# Fitting a nanobody to a bacterial receiver domain, mutation by mutation

A tyrosine sat in a loop at the designed binding site, its aromatic ring flanked by an isoleucine and an aspartate. It belonged to the target, a cyclic-phosphate processing receiver domain-containing protein from Flavobacteriaceae. The binder was a 124-residue nanobody. Every structure and binding effect described here came from computation, and none was measured.

Target sequence: MKKLFLDDVRTIDMIYDKSMESEFDIVRTFDEFVAYINKNGLPNYISFDNDLGLGEDGKIAPDGLAAAKWLVYESGLDLKDLEFYVHSANPVAAEQIKGLLTNYIKHLKATE

Starting nanobody: QVQLQESGGGLVQAGGSLRLSCAASGRTLGDYAIGWFRQAPGKEREFVATVDWSTGVKVYADFVKGRFTLSRDNAKNMVYLQMNSLKPEDTAVYYCGAISSSSTSLKSSSADYWGQGTQVTVSS

In silico complex, binder last:
Amino acid sequence: MKKLFLDDVRTIDMIYDKSMESEFDIVRTFDEFVAYINKNGLPNYISFDNDLGLGEDGKIAPDGLAAAKWLVYESGLDLKDLEFYVHSANPVAAEQIKGLLTNYIKHLKATE
Amino acid sequence: QVQLQESGGGLVQAGGSLRLSCAASGRTLGDYAIGWFRQAPGKEREFVATVDWSTGVKVYADFVKGRFTLSRDNAKNMVYLQMNSLKPEDTAVYYCGAISSSSTSLKSSSADYWGQGTQVTVSS
Repeated sequence: MKKLFLDDVRTIDMIYDKSMESEFDIVRTFDEFVAYINKNGLPNYISFDNDLGLGEDGKIAPDGLAAAKWLVYESGLDLKDLEFYVHSANPVAAEQIKGLLTNYIKHLKATE
Repeated sequence: QVQLQESGGGLVQAGGSLRLSCAASGRTLGDYAIGWFRQAPGKEREFVATVDWSTGVKVYADFVKGRFTLSRDNAKNMVYLQMNSLKPEDTAVYYCGAISSSSTSLKSSSADYWGQGTQVTVSS
């Protein structure tokens, strides 16, 4: 199963070595992220941006933190073996996404 | 302020195994993803695998998935790359690198610190 890259504008080779470009599928919005995972299942690896721009209504779109929250609170998926990276330049958002996922996964592993 | 030293390279027959070691030292290792890159003659240095020191999260390039395993020993500040089922195409100098956890990129150009490298040669 391919790695998943959540970013509204960037390409894989801006974040990862060019040789890894074919390892990823790209989703550009929160809705695409949810649809991709509902269709294909949980990827082994997800790379998160936070800022996903504007929605179709011209308002601020749900962001990468919203996607991480959806995984934890709504998806019903077993995240125990999920690996991830946050490629956002926003340090506050990056720490929020990392903290949420790391703490939740540690919790899952501790209750086995 | 991070220092990295690789060891464990050598000559091995195709299908064989090697374990590479990277000794990391310095303050604030928790601020880094530490791992392995490789460079074959005439090629650019390419990503192999890293582990974020604080979270333990790992990423592997697909070309090594199932053959290479990254692990760490927090007490000794060691990162290991267990390389199994080696192929002649794995012949390269392997470098331990450290990339800031605040970096937006895991490319080799984003690494702040490098070791000196260790040669791995896989004969057919």

Numbering runs sequentially along each chain and follows no antibody scheme. The nanobody's CDR3 loop lay against that tyrosine, Tyr16, and reached the target's Tyr85, His87 and Ala89. CDR2 met the target's Tyr45, Glu83 and Phe84. Each round mutated the best design so far and was compared with it.

## Round 1: Leu106→Ala

The nanobody's Leu106, in CDR3, rested against the target's Tyr16 and Tyr85 and made a backbone-to-backbone hydrogen bond with Ile15. With alanine in its place, predicted affinity decreased sharply.

The model found no reliable binding arrangement. A lone methyl group probably could not fill the space beside the aromatic rings, and leucine stayed.

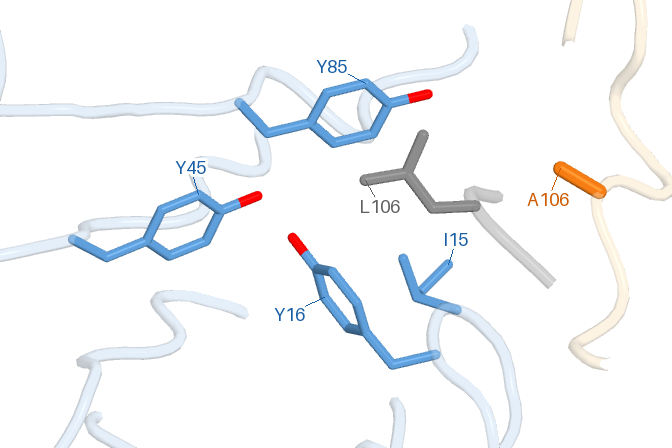
Leu106→Ala overlaid on the earlier pose near the target's Ile15, Tyr16, Tyr45 and Tyr85, with the old side chain gray, the new one orange and target residues blue. In every panel, a dashed line is a polar contact in that particular model; only those that persist from model to model count as bonds in the text.

## Round 2: Leu106→Thr

Threonine was next to replace the leucine that touched the target's Tyr16 and Tyr85. This variant ranked far lower and was dropped.

Its placement was again uncertain. Threonine is shorter than leucine and carries a hydroxyl, likely a poor match for a spot lined by rings.

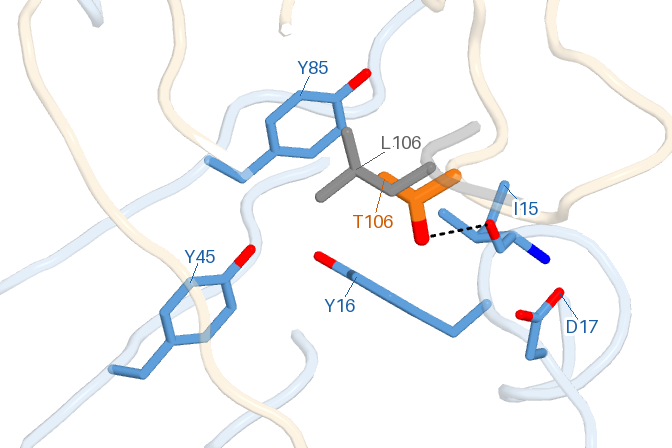
Leu106→Thr beside the target's Ile15, Tyr16, Asp17, Tyr45 and Tyr85.

## Round 3: Thr55→Tyr and Leu106→Ile

Thr55, in CDR2, only grazed the target's Thr102, while Leu106 leaned on Tyr16 and Tyr85. The double mutant was predicted to bind worse and was set aside.

No dependable pose emerged. Isoleucine is as hydrophobic as leucine but branches closer to the backbone, so shape may have mattered. The bulky new tyrosine could also have been responsible.

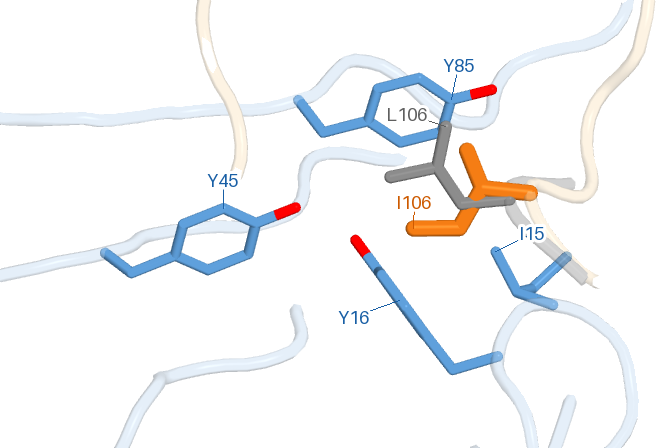
Leu106→Ile with the target's Ile15, Tyr16, Tyr45 and Tyr85.

## Round 4: Thr104→Ile

Thr104, in CDR3, lay against the target's His87 and Ala89. Swapping it for isoleucine increased predicted affinity, giving a new best design so far.

Ile104 kept those neighbors and also reached Ser88. Elsewhere in CDR3, Lys107 gained a backbone-to-backbone hydrogen bond with the target's Ile15 and Ser108 bonded to Asp17, while Ser103 lost its backbone bond to Tyr85. A larger nonpolar side chain plausibly covered this patch better and helped the loop settle.

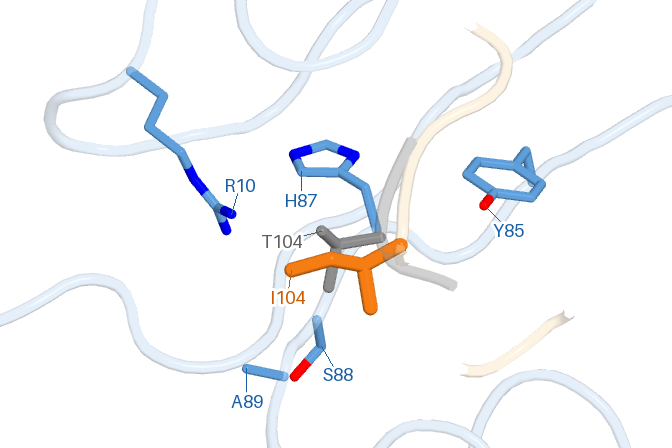
Thr104→Ile near the target's Arg10, Tyr85, His87, Ser88 and Ala89.

## Round 5: Ile104→Leu

Ile104, which touched the target's His87, Ser88 and Ala89, became its isomer leucine. The ranking hardly moved, and isoleucine was retained.

Leu104 contacted Ser88 and Ala89 but no longer His87. The patch seemed to accept either branching pattern.

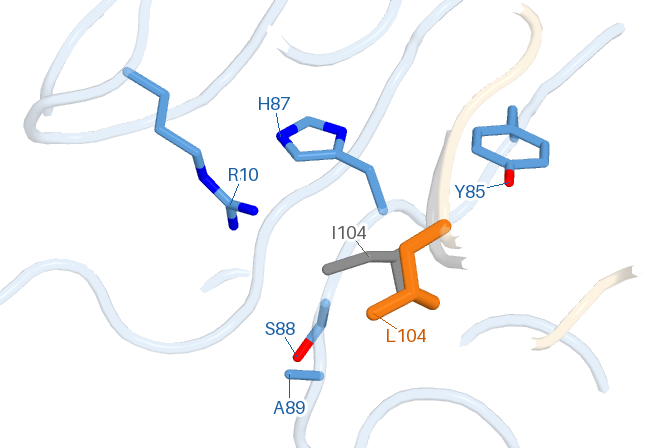
Ile104→Leu alongside the target's Arg10, Tyr85, His87, Ser88 and Ala89.

## Round 6: Ser101→Trp and Ile104→Leu

Ser101, in CDR3, made only glancing contact with the target's Tyr85 and Lys98, and Ile104 covered His87 through Ala89. By the model, the variant carrying both mutations was far less likely to bind, so it went no further.

It could not be placed with confidence. Since Leu104 alone had been neutral, tryptophan was the likelier cause, perhaps because its large ring system lacked room.

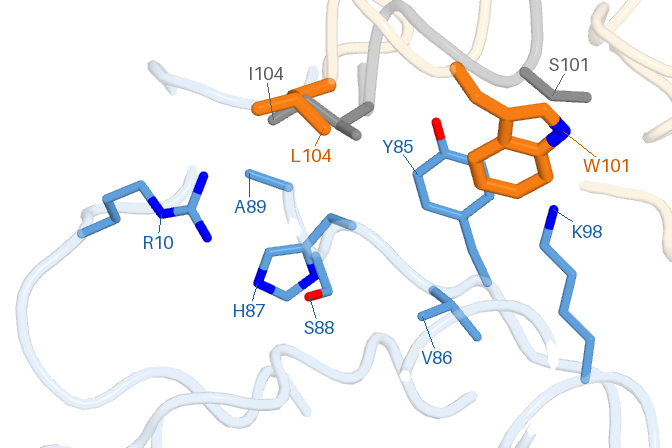
Ser101→Trp and Ile104→Leu among the target's Arg10, Tyr85, Val86, His87, Ser88, Ala89 and Lys98.

## Round 7: Lys58→Thr and Ser101→Val

Lys58, in CDR2, hydrogen-bonded through its backbone to the target's Glu83, and Ser101 brushed Tyr85 and Lys98. Together the mutations were predicted to diminish binding, and neither was kept.

Thr58 preserved the backbone bond and added a side-chain bond to Glu83, while Val101 remained on the fringe. Ile104 picked up the target's Ile15, but Ser108 lost its side-chain bond to Asp17. That loss, or removing a positive charge near Glu83, may have hurt, though the two mutations' effects could not be separated.

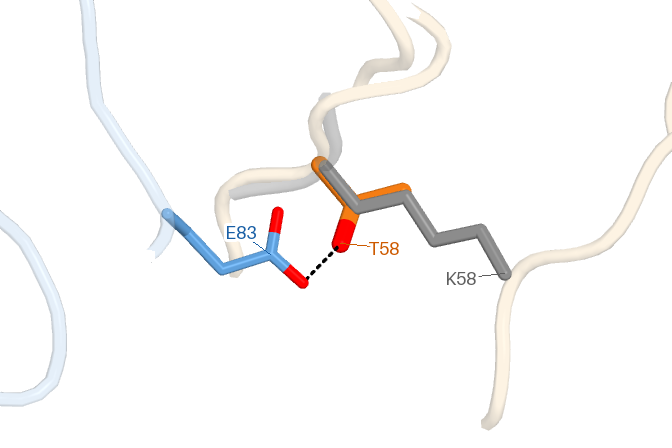
Lys58→Thr next to the target's Glu83.

## Round 8: Val57→Thr

Val57, in CDR2, sat against the target's Glu83 and Phe84. The threonine version ranked higher and became the best design so far.

Thr57 still touched Phe84 and now hydrogen-bonded to its backbone, while nearby Thr55 came to rest on the target's Lys98. Threonine resembles valine with one methyl exchanged for a hydroxyl, which plausibly suited the polar backbone of this strand.

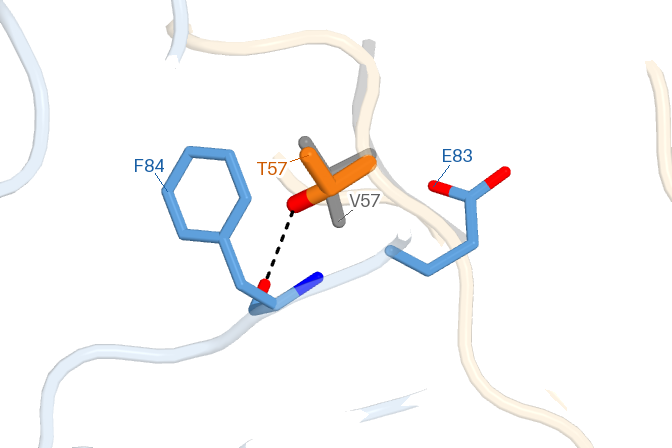
Val57→Thr facing the target's Glu83 and Phe84.

## Round 9: Thr57→Ala

Alanine replaced Thr57, which both touched the target's Phe84 and bonded to its backbone. Predicted affinity was essentially unchanged, and threonine stayed.

Ala57 kept the contact without the hydrogen bond, so that bond seemed dispensable. The previous gain may have owed as much to removing valine's nonpolar bulk as to adding a hydroxyl.

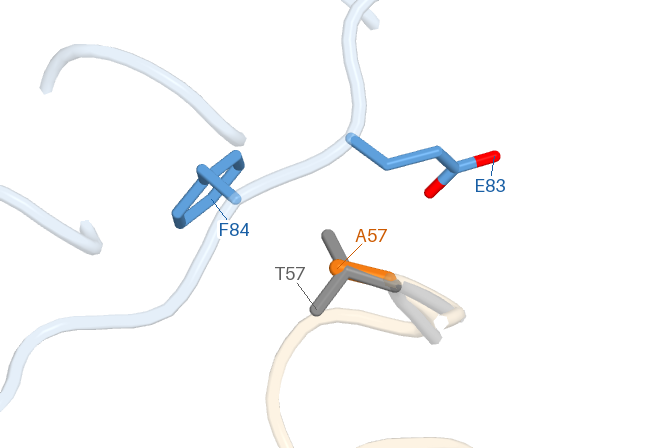
Thr57→Ala by the target's Glu83 and Phe84.

## Round 10: Thr57→Ser and Val59→Leu

In CDR2, Thr57 engaged the target's Phe84, and Val59 touched only Tyr45. This pair was predicted to boost binding, and both mutations were carried forward.

Ser57 held the bond to Phe84's backbone but gave up the packing. Leu59 reached the target's Lys3, Tyr16 and Met20 as well as Tyr45. Filling that largely hydrophobic space was an appealing explanation, but neither mutation was tested alone.

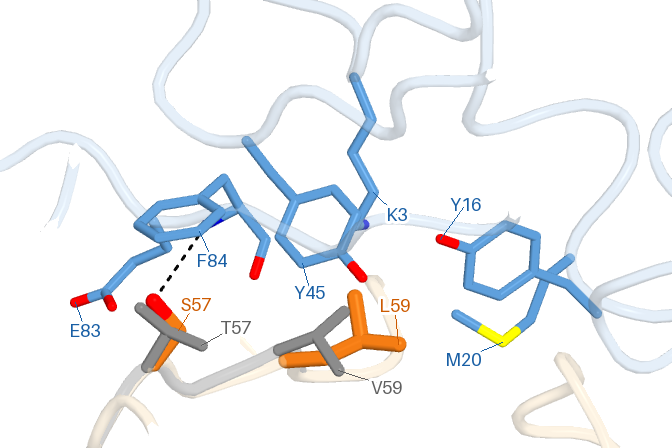
Thr57→Ser and Val59→Leu with the target's Lys3, Tyr16, Met20, Tyr45, Glu83 and Phe84.

## Round 11: Ser57→Gly and Ser108→Arg

Ser57 bonded to the backbone of the target's Phe84, and Ser108, in CDR3, held Asp17 through both backbone and side chain. The resulting design ranked much lower and was discarded.

Gly57 scarcely met the target, while Arg108 kept the backbone bond and formed a salt bridge with Asp17. Ile104 and Ser105 gained contact with the target's Ile15 but lost, respectively, Ser88 and a backbone bond to Tyr85. Glycine may have loosened CDR2, or arginine may have displaced CDR3. Either way, the salt bridge did not compensate.

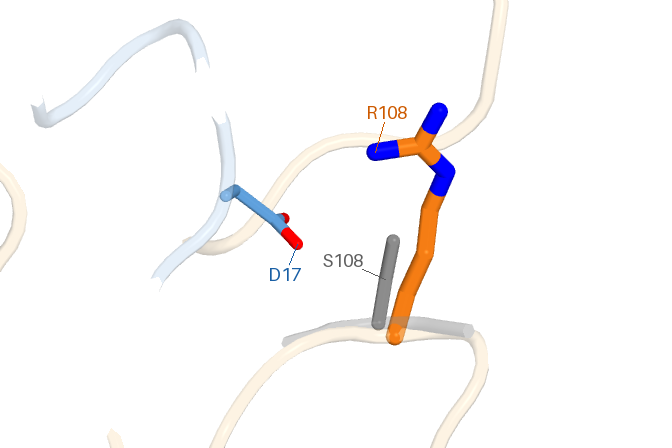
Ser108→Arg beside the target's Asp17.

## Round 12: Ser105→Leu

Ser105, in CDR3, bonded through its hydroxyl to the backbone of the target's Ile15, and through its own backbone to Tyr85. Leucine here was predicted to bind far worse, so serine remained.

Leu105 simply leaned on Ile15. The backbone bond to Tyr85 passed to Ile104, and Lys107 lost its backbone bond with Ile15 while gaining contact with Asp17. The branched side chain may have nudged the loop out of position.

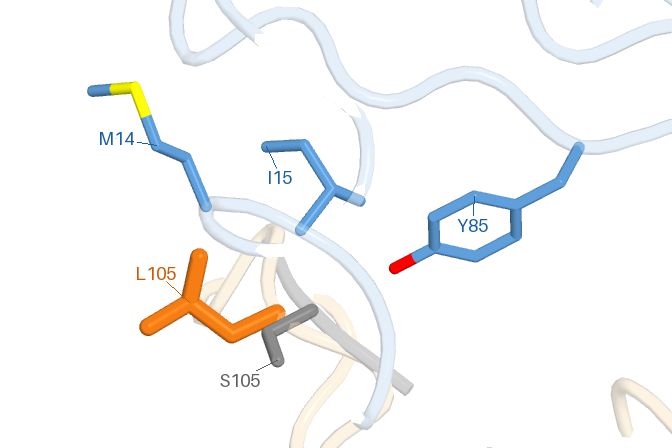
Ser105→Leu near the target's Met14, Ile15 and Tyr85.

## Round 13: Ser105→Lys

The same serine, bridging the target's Ile15 and Tyr85, was changed to lysine. The model rated the two designs about equally, and serine was kept.

Like leucine, Lys105 lay against Ile15, lacked serine's hydrogen bonds and cost Lys107 its backbone bond. Those losses alone therefore could not explain leucine's result. Lysine's flexible chain and water-friendly tip may have been easier to accommodate.

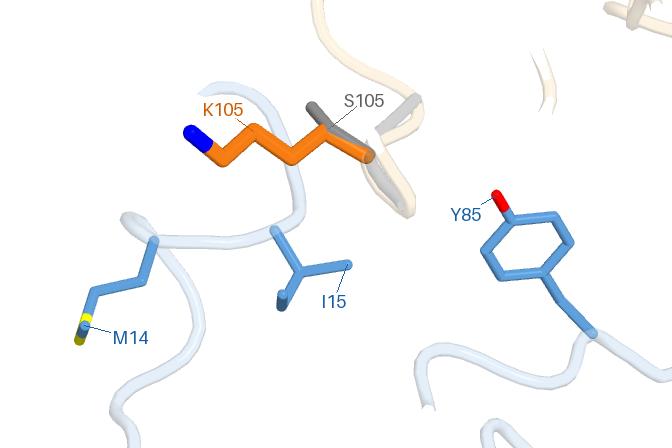
Ser105→Lys near the target's Met14, Ile15 and Tyr85.

## Round 14: Thr55→Ser and Ile104→Pro

Thr55 by now rested on the target's Phe84 and Lys98, and Ile104 on His87, Ser88 and Ala89. Predicted binding stayed level, and the pair was not adopted.

Ser55 added the target's Thr102 to those contacts, and Pro104 added Tyr85. The nanobody's Asp52 and Ser54 formed a salt bridge and a hydrogen bond with Lys98, and Ser57 touched Phe84, but Ser108 lost its side-chain bond to Asp17. The richer interface brought no predicted gain, which the contacts did not readily explain.

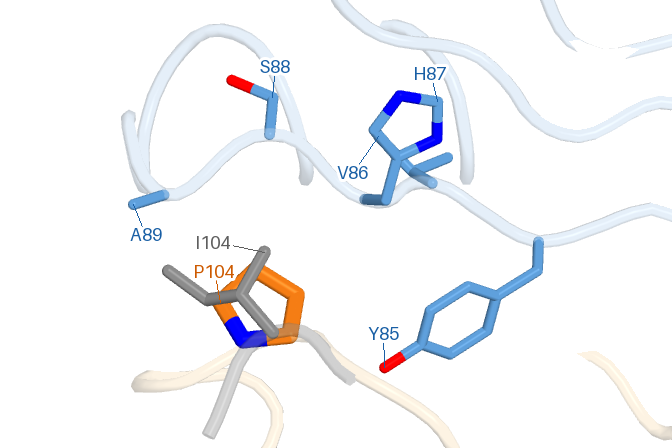
Ile104→Pro against the target's Tyr85, Val86, His87, Ser88 and Ala89.

## Round 15: Lys107→Ile

Lys107, in CDR3, lay along the target's Ile15 and Tyr16, bonded backbone to backbone with Ile15, and reached Asp13's backbone with its side chain. Predicted affinity fell steeply with isoleucine, and the mutation was rejected.

The model no longer settled on a trustworthy complex. Lysine offers a long hydrocarbon stem and a hydrogen-bonding tip, and isoleucine probably lacked both the reach and the polarity.

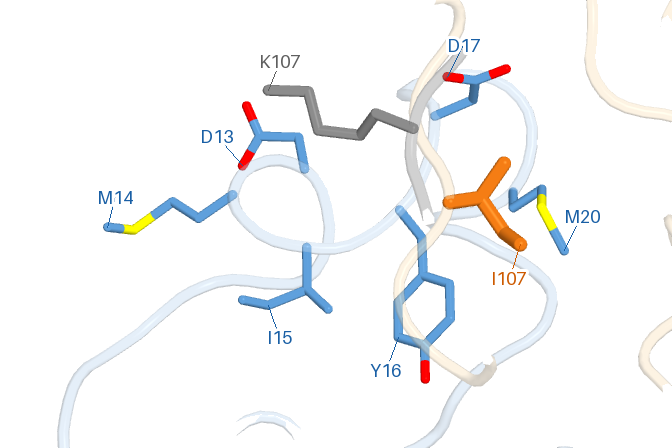
Lys107→Ile overlaid on the earlier pose with the target's Asp13, Met14, Ile15, Tyr16, Asp17 and Met20.

## Round 16: Leu106→Ser

Leu106, still against the target's Tyr16 and Tyr85 and bonded to Ile15, became serine. This design was much less likely to bind, by the model, and leucine stayed.

No convincing pose was found. As with alanine and threonine, a small side chain probably left the tyrosines without a packing partner.

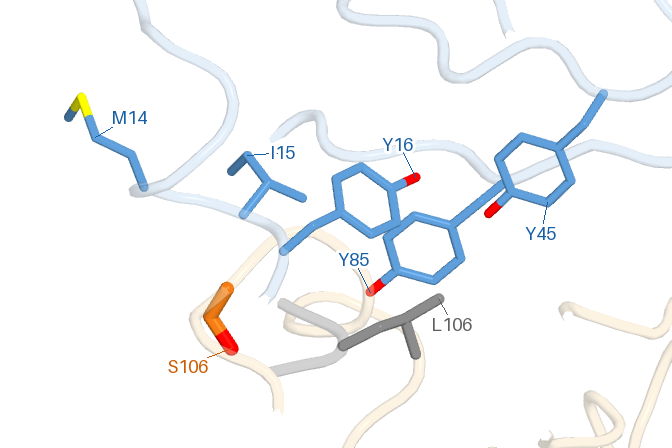
Leu106→Ser overlaid on the earlier pose with the target's Met14, Ile15, Tyr16, Tyr45 and Tyr85.

## What this target wants

The best design overall came from round 10, differing from the start by Val57→Ser, Val59→Leu and Thr104→Ile. It ranked far higher than the starting nanobody, with a confidently modelled interface.

Final nanobody: QVQLQESGGGLVQAGGSLRLSCAASGRTLGDYAIGWFRQAPGKEREFVATVDWSTGSKLYADFVKGRFTLSRDNAKNMVYLQMNSLKPEDTAVYYCGAISSSSISLKSSSADYWGQGTQVTVSS

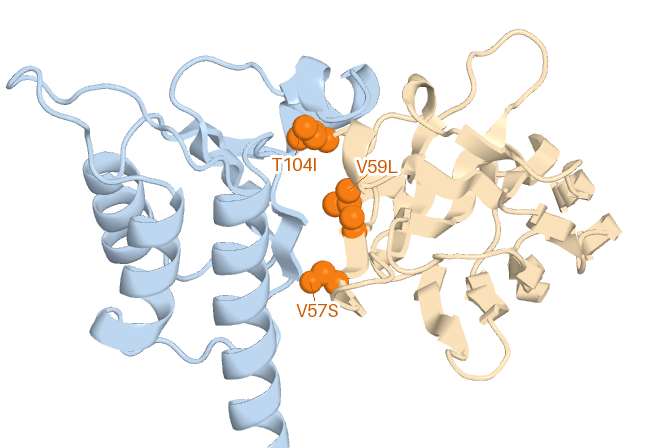
The final complex, with the target pale blue, the nanobody pale orange and side chains that differ from the start as orange spheres.

The predictions favored a CDR3 anchored on the target's Ile15, Tyr16 and Tyr85, with leucine at nanobody position 106 and lysine at 107. Position 104 preferred a nonpolar side chain, isoleucine or leucine, over threonine. Position 105 accepted serine or lysine, and Ser108 supplied hydrogen bonds to the target's Asp17.

In CDR2, the model favored serine, threonine or alanine at 57, beside the target's Phe84. Leucine at 59, introduced together with Ser57, spanned the target's Tyr16, Met20 and Tyr45. Lys58 held the target's Glu83, while untested framework residues completed the interface: Phe47 at Asp17 and Met20, and Tyr60 and Asp62 at Lys3.

The predictions argued against small or polar residues at nanobody position 106, isoleucine at 107, leucine at 105 and probably tryptophan at 101. They also gave no assured reward for an extra hydrogen bond or salt bridge, and favored modest changes that preserved the central packing.